# Fitting a nanobody to a bacterial cupin domain

The binding site on this bacterial cupin domain-containing protein mixes aromatic rings with histidines, charged side chains and exposed loop backbone. A partner must cover the nonpolar surfaces while satisfying the polar groups beside them, which give up contact with water as the complex forms. All structures and binding effects described here are computed, and none is measured.

Target sequence: MRFNQGELLAQIEKLPEHSRFHYPLRHGSMKVGIYAPVGVDDQTPHKQDELYIIISGNGVFEQEGTSTPFAPGDVLFVKAGIAHRFAEFSEDFKTWVIFWGPDGGE

Starting nanobody: QVQLVESGGGLVQPGGSLRLSCAASGRLSSKDVLNWVRQPPGKGLEWVSGIELKDGKTTYADSVEGRFTIIRDNDKKMVYLQMTSLKTEDTAVYYCARTTSSEMTMDYEGQGTQVTVSS

Folding the sequences together gives this model.
């Protein structure tokens, strides 16, 4: 099963600006898709473990009081329940998102 | 906790019409979006349409725009998908889903409703 980045992004562009995400793969606890926020990323902690795989864009990722720059191709891991956000991001920022595992993490 | 239960699927010929229903129970926020998503055979979930609960703004995937209409009935706590000019490519299991932006989730727990468009 293959998910095309361009086709998925075309769907996401139709969504409300505060909800620019869609996860076409859903298998057991696992969800895979793209997040492409506009303006501000004001997300709250998630119940599952999470990966971001940066598609495009540059910016600053905040997690546990630490700010780090990010770039295309980077992988960012967030344990379940840990507060994080993309504090700054370029207008072309897009990332794969993978959630998996039980509530509270592994 | 929100429960979303789909119904109204069936077998229909190309060019036909069908109306899907989603019964919503539990607490919904004005910040939520209610959506229809579908899963064609052997494929992933495809977003179809959404309605923002705050102001009733509707959005549609390009593949269904002009053919499908999402409708909310606040009094009955129902969301509908009115489908017209159905094509074989519309064959899928249809799910009603809630988007919660702060959690970055689109949640659906119903069994879905099967729509089959076939001659």
């Amino acid at each position: 099963m293959r998910f095309n980045q361009g086709e998925l992004l075309a769907q996401i562009e139709k969504l409300p600006e505060h909800s620019r995400f869609h996860y076409p793969l859903r298998h057991g606890s696992m969800k895979v898709g793209i997040y492409a926020p506009v303006g501000v990323d004001d997300q709250t902690p998630h119940k599952q473990d999470e990966l971001y795989i940066i598609i495009s864009g540059n910016g600053v990722f905040e997690q546990e009081g630490t700010s780090t720059p990010f770039a295309p191709g980077d992988v960012l891991f967030v344990k379940a329940g840990i507060a994080h956000r993309f504090a700054e991001f370029s207008e072309d920022f897009k990332t794969w998102v993978i959630f998996w595992g039980p509530d509270g993490g592994e | 906790q929100v429960q979303l239960v789909e119904s109204g699927g069936g077998l229909v010929q190309p060019g036909g019409s069908l109306r899907l229903s989603c019964a919503a129970s539990g607490r919904l926020s004005s910040k939520d979006v209610l959506n229809w998503v579908r899963q064609p055979p052997g494929k992933g979930l495809e977003w179809v349409s959404g309605i923002e609960l705050k102001d009733g703004k509707t959005t549609y995937a390009d593949s269904v725009e002009g053919r499908f209409t999402i409708i909310r009935d606040n009094d009955k706590k129902m969301v509908y998908l009115q489908m017209t000019s159905l094509k074989t490519e519309d064959t899928a299991v249809y799910y009603c889903a809630r988007t919660t932006s702060s959690e970055m989730t689109m949640d659906y727990e119903g069994q879905g409703t099967q729509v089959t468009v076939s001659s």

Numbering runs sequentially along each chain and follows no antibody scheme. The binder's framework residues Leu45, Trp47 and Asp62 meet the target between Gln11 and Arg26, while its third hypervariable loop lies across target Phe21 and reaches Thr44 and His46. Each variant is made from, and compared with, the template, meaning the best design so far. Replacements are always in the binder.

## T59G, S101T and T105Y

Binder Ser101 rests on target His18, while Thr59 and Thr105 only graze target Lys14 and Phe21. The form with all three replacements is predicted to perform worse than the template.

Thr101 adds a hydrogen bond to target Ser19, and Tyr105 lies against target Lys31. Added bulk, or the flexibility of Gly59, may outweigh these gains.

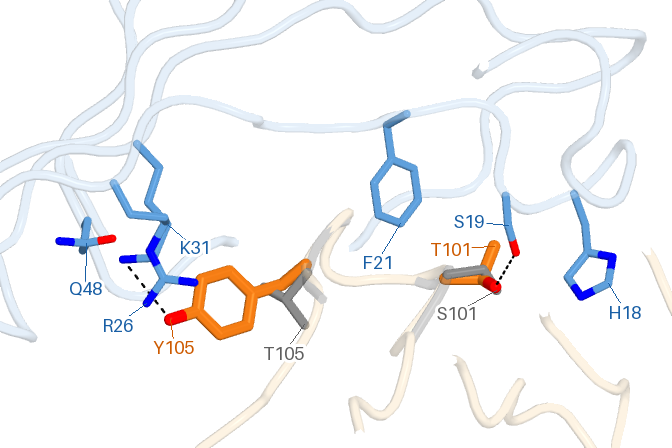
S101T and T105Y near target His18, Ser19, Phe21 and Lys31, with old side chains gray, new ones orange and target residues blue. Here and below, any dashes link polar atoms that lie close in one sampled model; the text follows the consensus of the predictions, so the two can differ.

## M104Y and T105I

Binder Met104 sits in a pocket formed by target Phe21, Tyr35, Gln43 and His46, and Thr105 brushes the same Phe21. Once both are replaced, the binder is expected to grip more loosely than the template.

Tyr104 hydrogen-bonds to target Asp42 but leaves His46, Ile105 meets target Phe99, and binder Ser101 loses target His18. The larger residues may displace the loop.

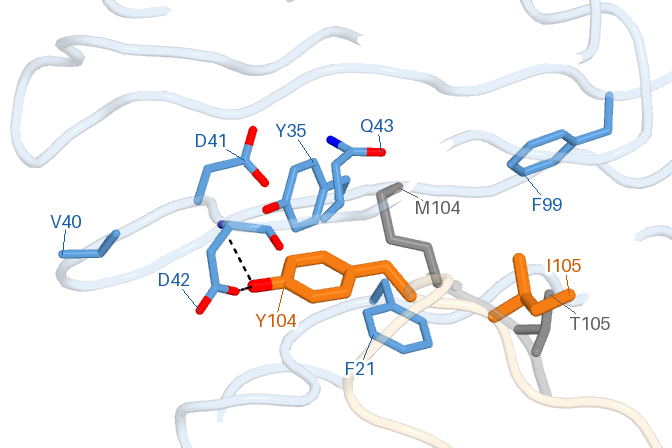
M104Y and T105I with target Phe21, Tyr35, Asp42 and Phe99.

## E103N and M106I

Binder Glu103 and Met106 form backbone hydrogen bonds to target His46 and Arg26, respectively. Computationally, the variant binds far less favorably than the template.

It cannot be placed reliably on the target, so there are no contacts to explain the loss.

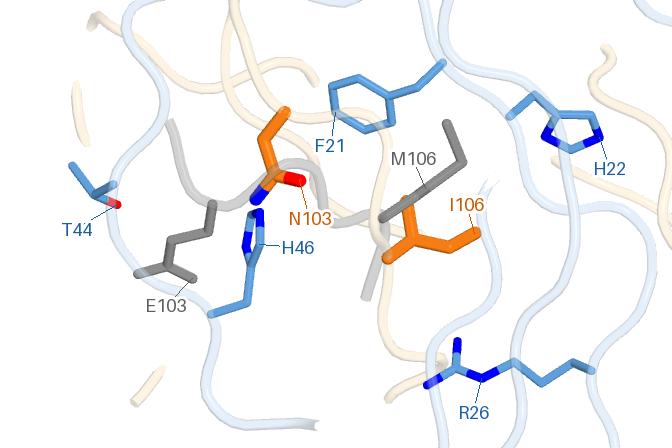
E103N and M106I laid onto the template's pose, near target Phe21, Arg26, Thr44 and His46.

## K31S and E103Y

The binder's Lys31 skims target His18, and its Glu103 backbone bonds to target His46. Given these replacements, predicted binding drops.

Tyr103 keeps that bond, and the Ser31 backbone gains one to target His18. The contacts do not account for the decline.

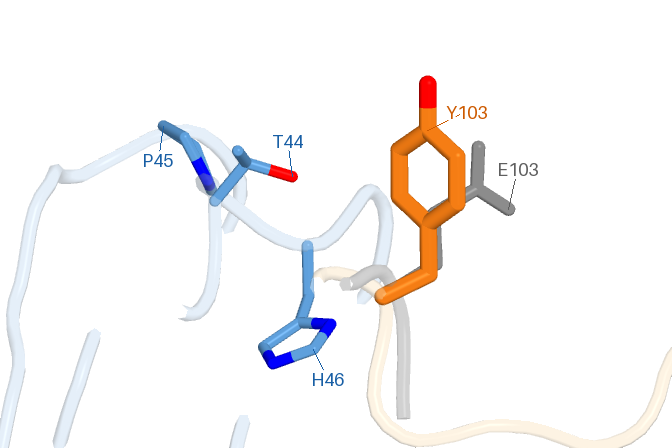
E103Y beside target Thr44, Pro45 and His46.

## M104L and Y108Q

Binder Met104 occupies the pocket, and Tyr108 leans on target Arg26. With this variant, binding is expected to stay about level with the template, which is retained.

Leu104 reproduces methionine's contacts, suggesting that an aliphatic group of similar volume suffices. Gln108 leaves the target and binder Trp47 loses its bond to target Gln11, at little apparent net cost.

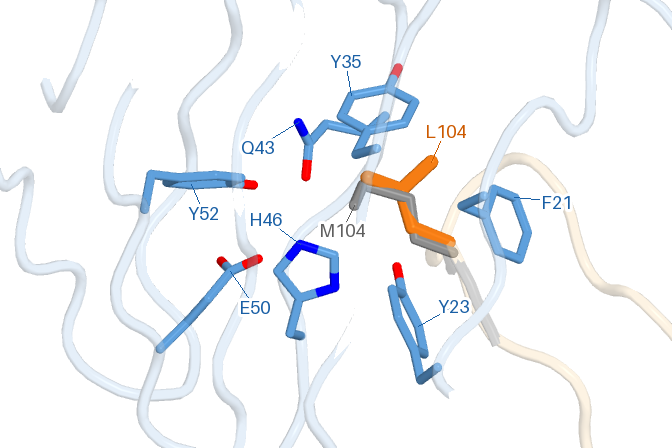
M104L among target Phe21, Tyr35, Gln43 and His46.

## S101N and E103Q

Binder Ser101 touches target His18, and Glu103 holds target His46 through its backbone. If tested, this variant should come out roughly even with the template.

Asn101 hydrogen-bonds to target His18 and Ser19, and Gln103 adds bonds to target Thr44 and Pro45, while binder Trp47 loses its bond to target Gln11. The new bonds may merely substitute for bonds to water.

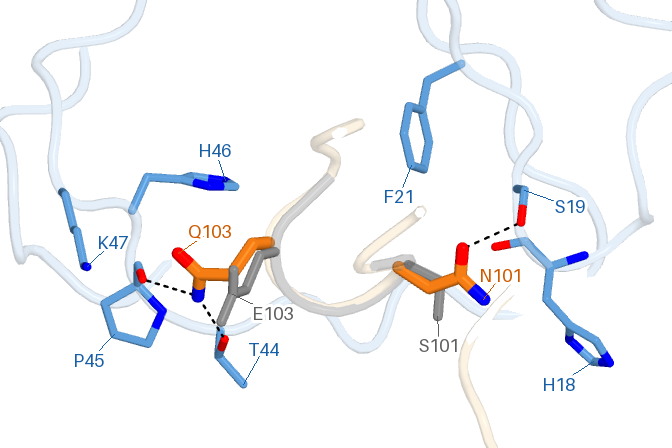
S101N and E103Q with target His18, Ser19, Thr44 and Pro45.

## S101D, M104T and T105R

Binder Ser101 lies on target His18, Met104 fills the pocket, and Thr105 just reaches target Phe21. This form is predicted to perform far worse than the template.

Thr104 trades packing on target His46 for a hydrogen bond, and binder Glu103 loses its bond to that histidine. Arg105 meets target Tyr23 but comes close to target Lys31. An underfilled pocket and repulsion between positive charges are both plausible causes.

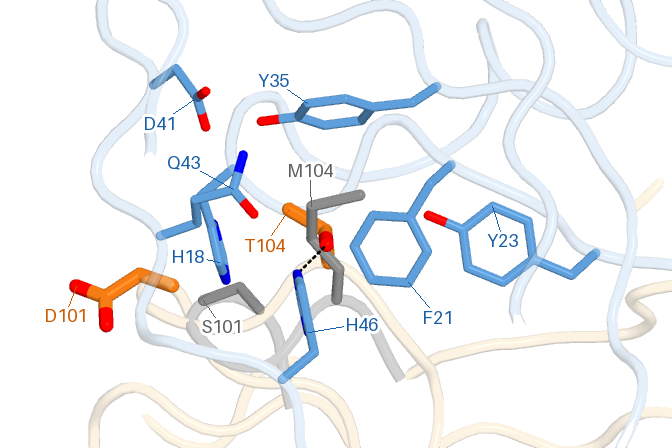
M104T and S101D with target His18, Phe21, Tyr35 and His46.

## E52I, S102N and Y108E

Binder Glu52 contacts target Pro16, the Ser102 backbone pairs with target Thr44, and Tyr108 covers target Arg26. Once all three are replaced, the modelled grip is about as tight as the template's.

Ile52 and Asn102 preserve the old contacts, and Asn102 adds a bond to the backbone of target Asp42. Glu108 disengages, but binder Asp107 gains a salt bridge with target Lys31, so gains and losses may cancel.

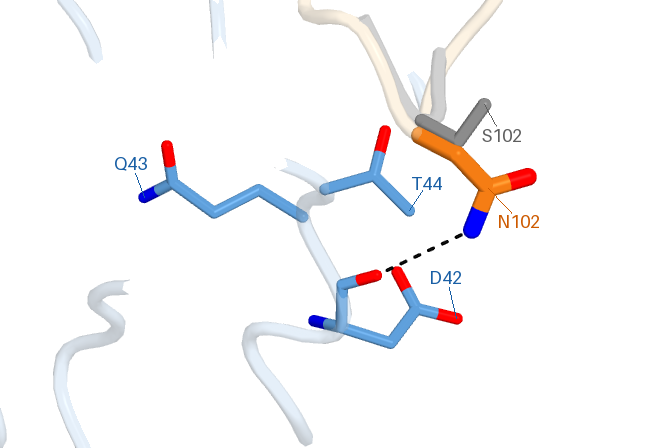
S102N beside target Asp42, Gln43 and Thr44.

## V33H and T99A

Binder Val33 lightly touches target Pro16, His18 and Ser19, and Thr99 rests on target Phe21. Computationally, the variant binds comparably to the template.

His33 settles against target Pro16 and hydrogen-bonds to Ser19. Ala99 still reaches target Phe21, although its smaller surface may offset any gain.

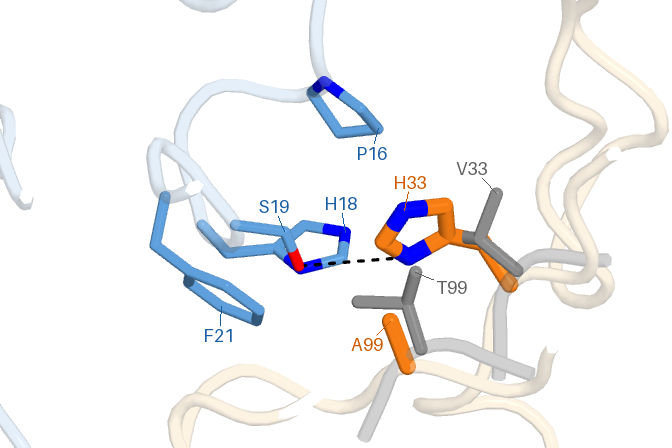
V33H and T99A with target Pro16, His18, Ser19 and Phe21.

## T58S and E103Y

Binder Thr58 has no lasting contact with the target, while Glu103 has its backbone bond to target His46. With these replacements, predicted binding falls.

The bond survives, and binder Met104 also reaches target Tyr52, so the contacts again offer no explanation. Tyr103 is the likelier cause, since it appears in an earlier weakened variant.

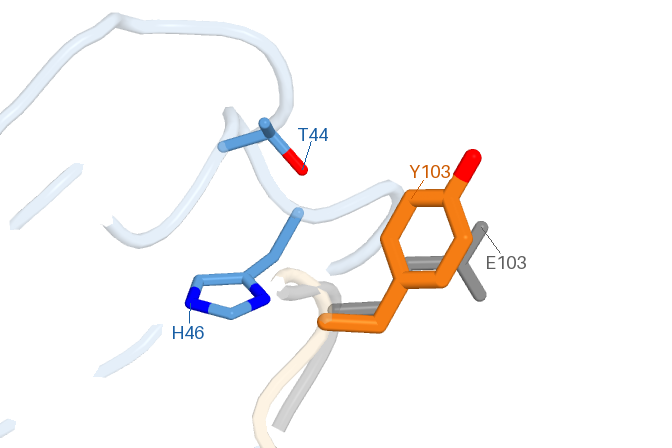
E103Y next to target Thr44 and His46.

## S101L and M104Y

Binder Ser101 meets target His18, and Met104 spans the pocket from target Phe21 to His46. For this variant, binding is expected to decrease relative to the template.

Leu101 spreads over target His18, Ser19 and Phe21. Tyr104 again exchanges target His46 for Asp42, suggesting that a rigid ring fits the pocket less well than a flexible chain.

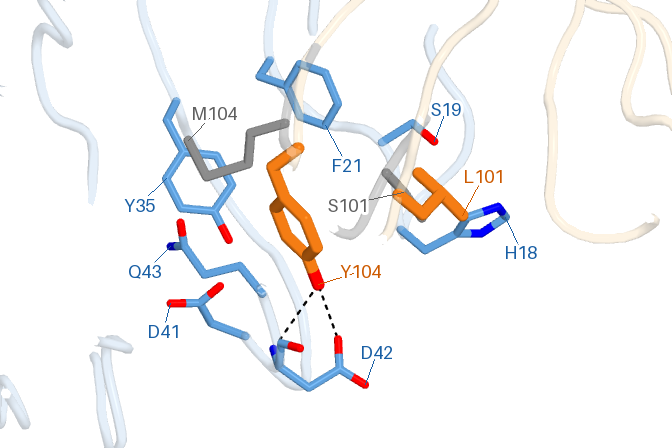
M104Y and S101L with target His18, Phe21, Tyr35 and Asp42.

## S102E and E103Y

The backbone of binder Ser102 and Glu103 bonds to target Thr44 and His46. If tested, this variant is expected to come out behind the template.

Glu102 keeps its bonds and lies against target Thr44, but Tyr103 loses target His46 and makes only glancing contacts. Tyrosine may disturb the local shape of the loop.

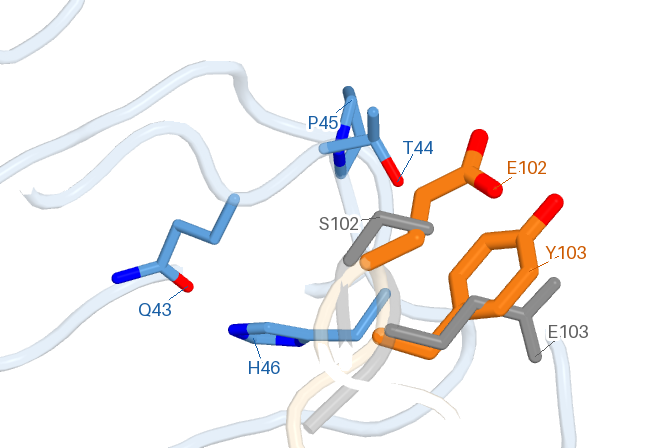
S102E and E103Y along target Gln43, Thr44, Pro45 and His46.

## T100A and M106I

Binder Thr100 grazes target Phe21, and the Met106 backbone bonds to target Arg26. This form is predicted to perform on a par with the template, still the starting design.

Ile106 exchanges that bond for contact with target Phe21, and binder Ser101 gains a bond to target His18. Tolerance of M106I here points to E103N as the likelier problem in their earlier pairing.

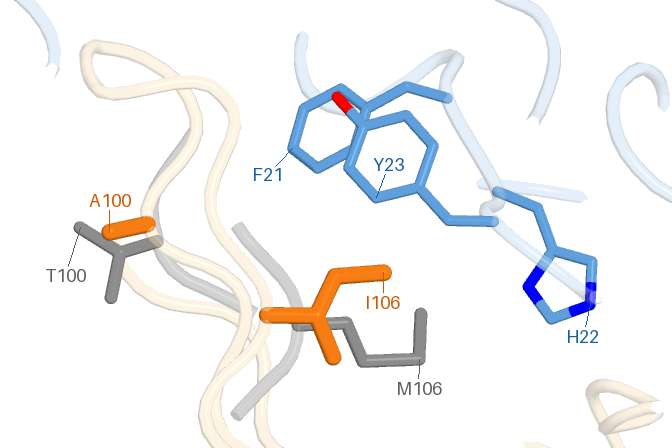
M106I and T100A near target Phe21, His22 and Tyr23.

## V33Y, S101P and T105S

Binder Val33 skims target Pro16, His18 and Ser19, Ser101 rests on target His18, and Thr105 brushes target Phe21. Once these replacements are made, the binder is predicted to grip more tightly, and this variant becomes the template.

Tyr33 lies against target Leu15 and Pro16, while Pro101 and Ser105 keep the previous contacts. Better nonpolar coverage and a loop stiffened by proline could each contribute.

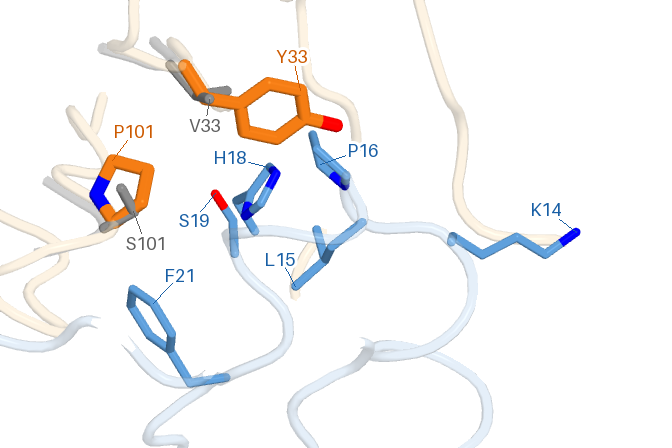
V33Y and S101P with target Leu15, Pro16 and His18.

## E52Q, M104W and Y108G

Binder Glu52 touches target Pro16, Met104 now extends to target Val97 in the pocket, and Tyr108 both covers and hydrogen-bonds to target Arg26. Computationally, the variant binds much less favorably than the new template.

Trp104 reaches target Tyr52 but loses Val97 and the backbone bond to target Tyr23, suggesting that the indole is too large to seat properly. Gln52 and Gly108 also give up contact, and a new salt bridge from binder Glu109 to target Arg26 apparently cannot compensate.

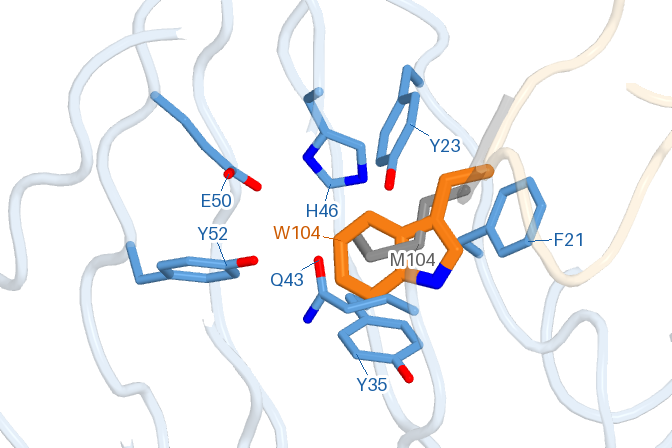
M104W among target Phe21, Tyr23, Tyr35, His46 and Tyr52.

## Y33K, P101N and S102F

Binder Tyr33 covers target Leu15 and Pro16, Pro101 meets target His18, and Ser102 pairs with target Thr44. Given these replacements, predicted binding drops sharply.

Lys33 retains only target Pro16, Asn101 bonds to target His18 and Ser19, and Phe102 lies on target Asp42 and Thr44. A charge beside a nonpolar patch, a looser loop or the bulky ring could each be responsible.

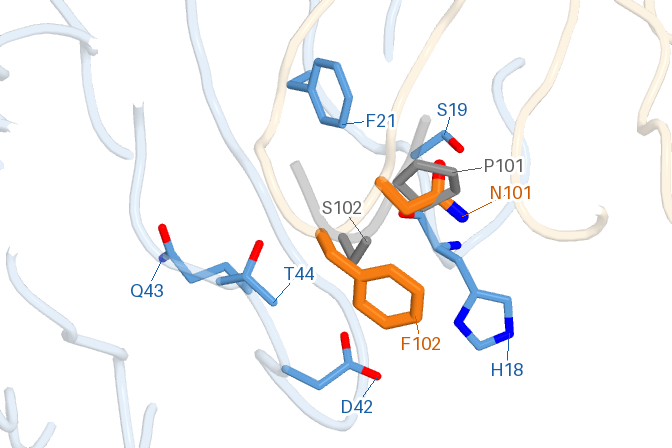
S102F and P101N with target His18, Ser19, Asp42 and Thr44.

## S102Q and M106E

Binder Ser102 and Met106 engage target Thr44 and Arg26 through backbone hydrogen bonds alone. With this variant, binding is expected to increase, and it becomes the template.

Both positions keep those bonds, and Gln102 rests against target Thr44. Glu106 lies along target Phe21, His22 and Tyr23, hydrogen-bonding to the His22 side chain and the Tyr23 backbone, and binder Trp47 gains contact with the same histidine. The carboxylate probably suits these hydrogen-bond donors, though Gln102 may share the credit.

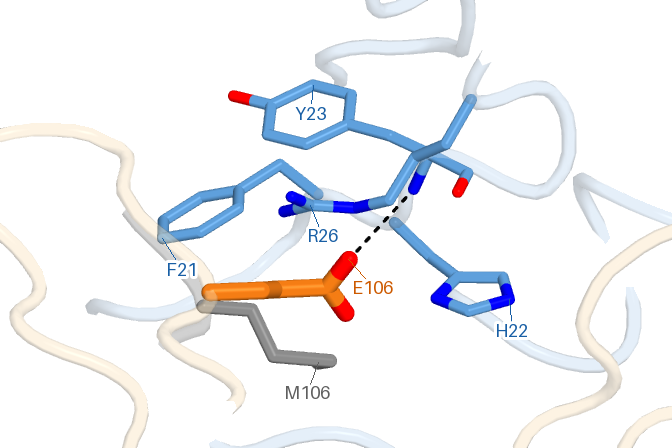
M106E with target Phe21, His22, Tyr23 and Arg26.

## Y33L and Y108L

Binder Tyr33 lies on target Leu15 and Pro16, and Tyr108 on target Arg26. If tested, this variant is predicted to come out ahead of the template, and both replacements are kept.

Leu33 retains target Pro16, while Leu108 scarcely reaches target Arg26. Binder Glu106 leaves target Phe21 and forms a salt bridge with that arginine. Removing the ring at 108 may free the charges to pair, although the two replacements cannot be judged separately.

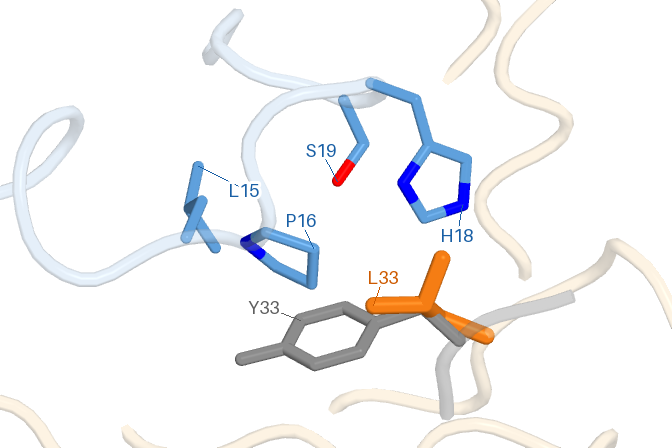
Y33L near target Leu15, Pro16, His18 and Ser19.

## The resulting design

The best design overall carries V33L, S101P, S102Q, T105S, M106E and Y108L. It is predicted to bind far better than the starting nanobody, with a confidently modelled interface.

Final sequence: QVQLVESGGGLVQPGGSLRLSCAASGRLSSKDLLNWVRQPPGKGLEWVSGIELKDGKTTYADSVEGRFTIIRDNDKKMVYLQMTSLKTEDTAVYYCARTTPQEMSEDLEGQGTQVTVSS

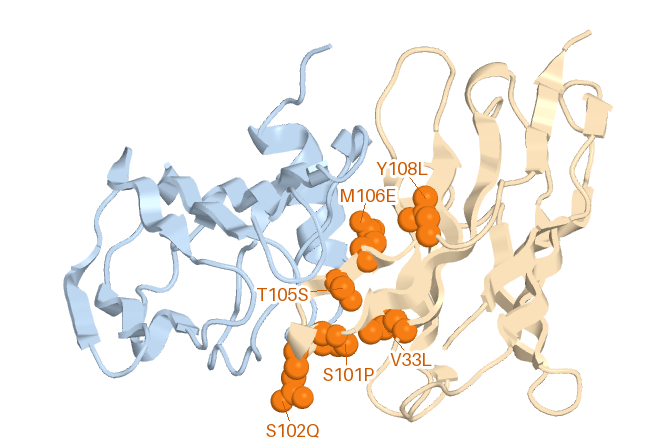
The whole final complex, with the target pale blue, the binder pale orange and side chains that differ from the start as orange spheres.

## What this target asks of a binder

The predictions favor a medium-sized nonpolar side chain, methionine or leucine, at binder position 104, in the pocket around target Phe21, Tyr35 and His46. Beside it, the binder backbone at 102 and 103 should stay bonded to target Thr44 and His46, with glutamine suitable at 102 and glutamate or glutamine at 103.

The favored combination also puts glutamate at 106 against target His22, Tyr23 and Arg26, with leucine at 108. Proline at 101 rests on target His18, and an uncharged, hydrophobic residue at 33 covers target Pro16. These preferences are inferred from replacements made in groups. The unvaried framework residues Leu45, Trp47 and Asp62 carry the other side of the interface, and binder Asp107 pairs with target Lys31.

The predictions disfavor variants with aromatic rings or threonine at 104, tyrosine or asparagine at 103, larger residues at 105, or lysine at 33. Extra hydrogen bonds alone are a poor guide, since several variants gain them with no improvement in predicted binding.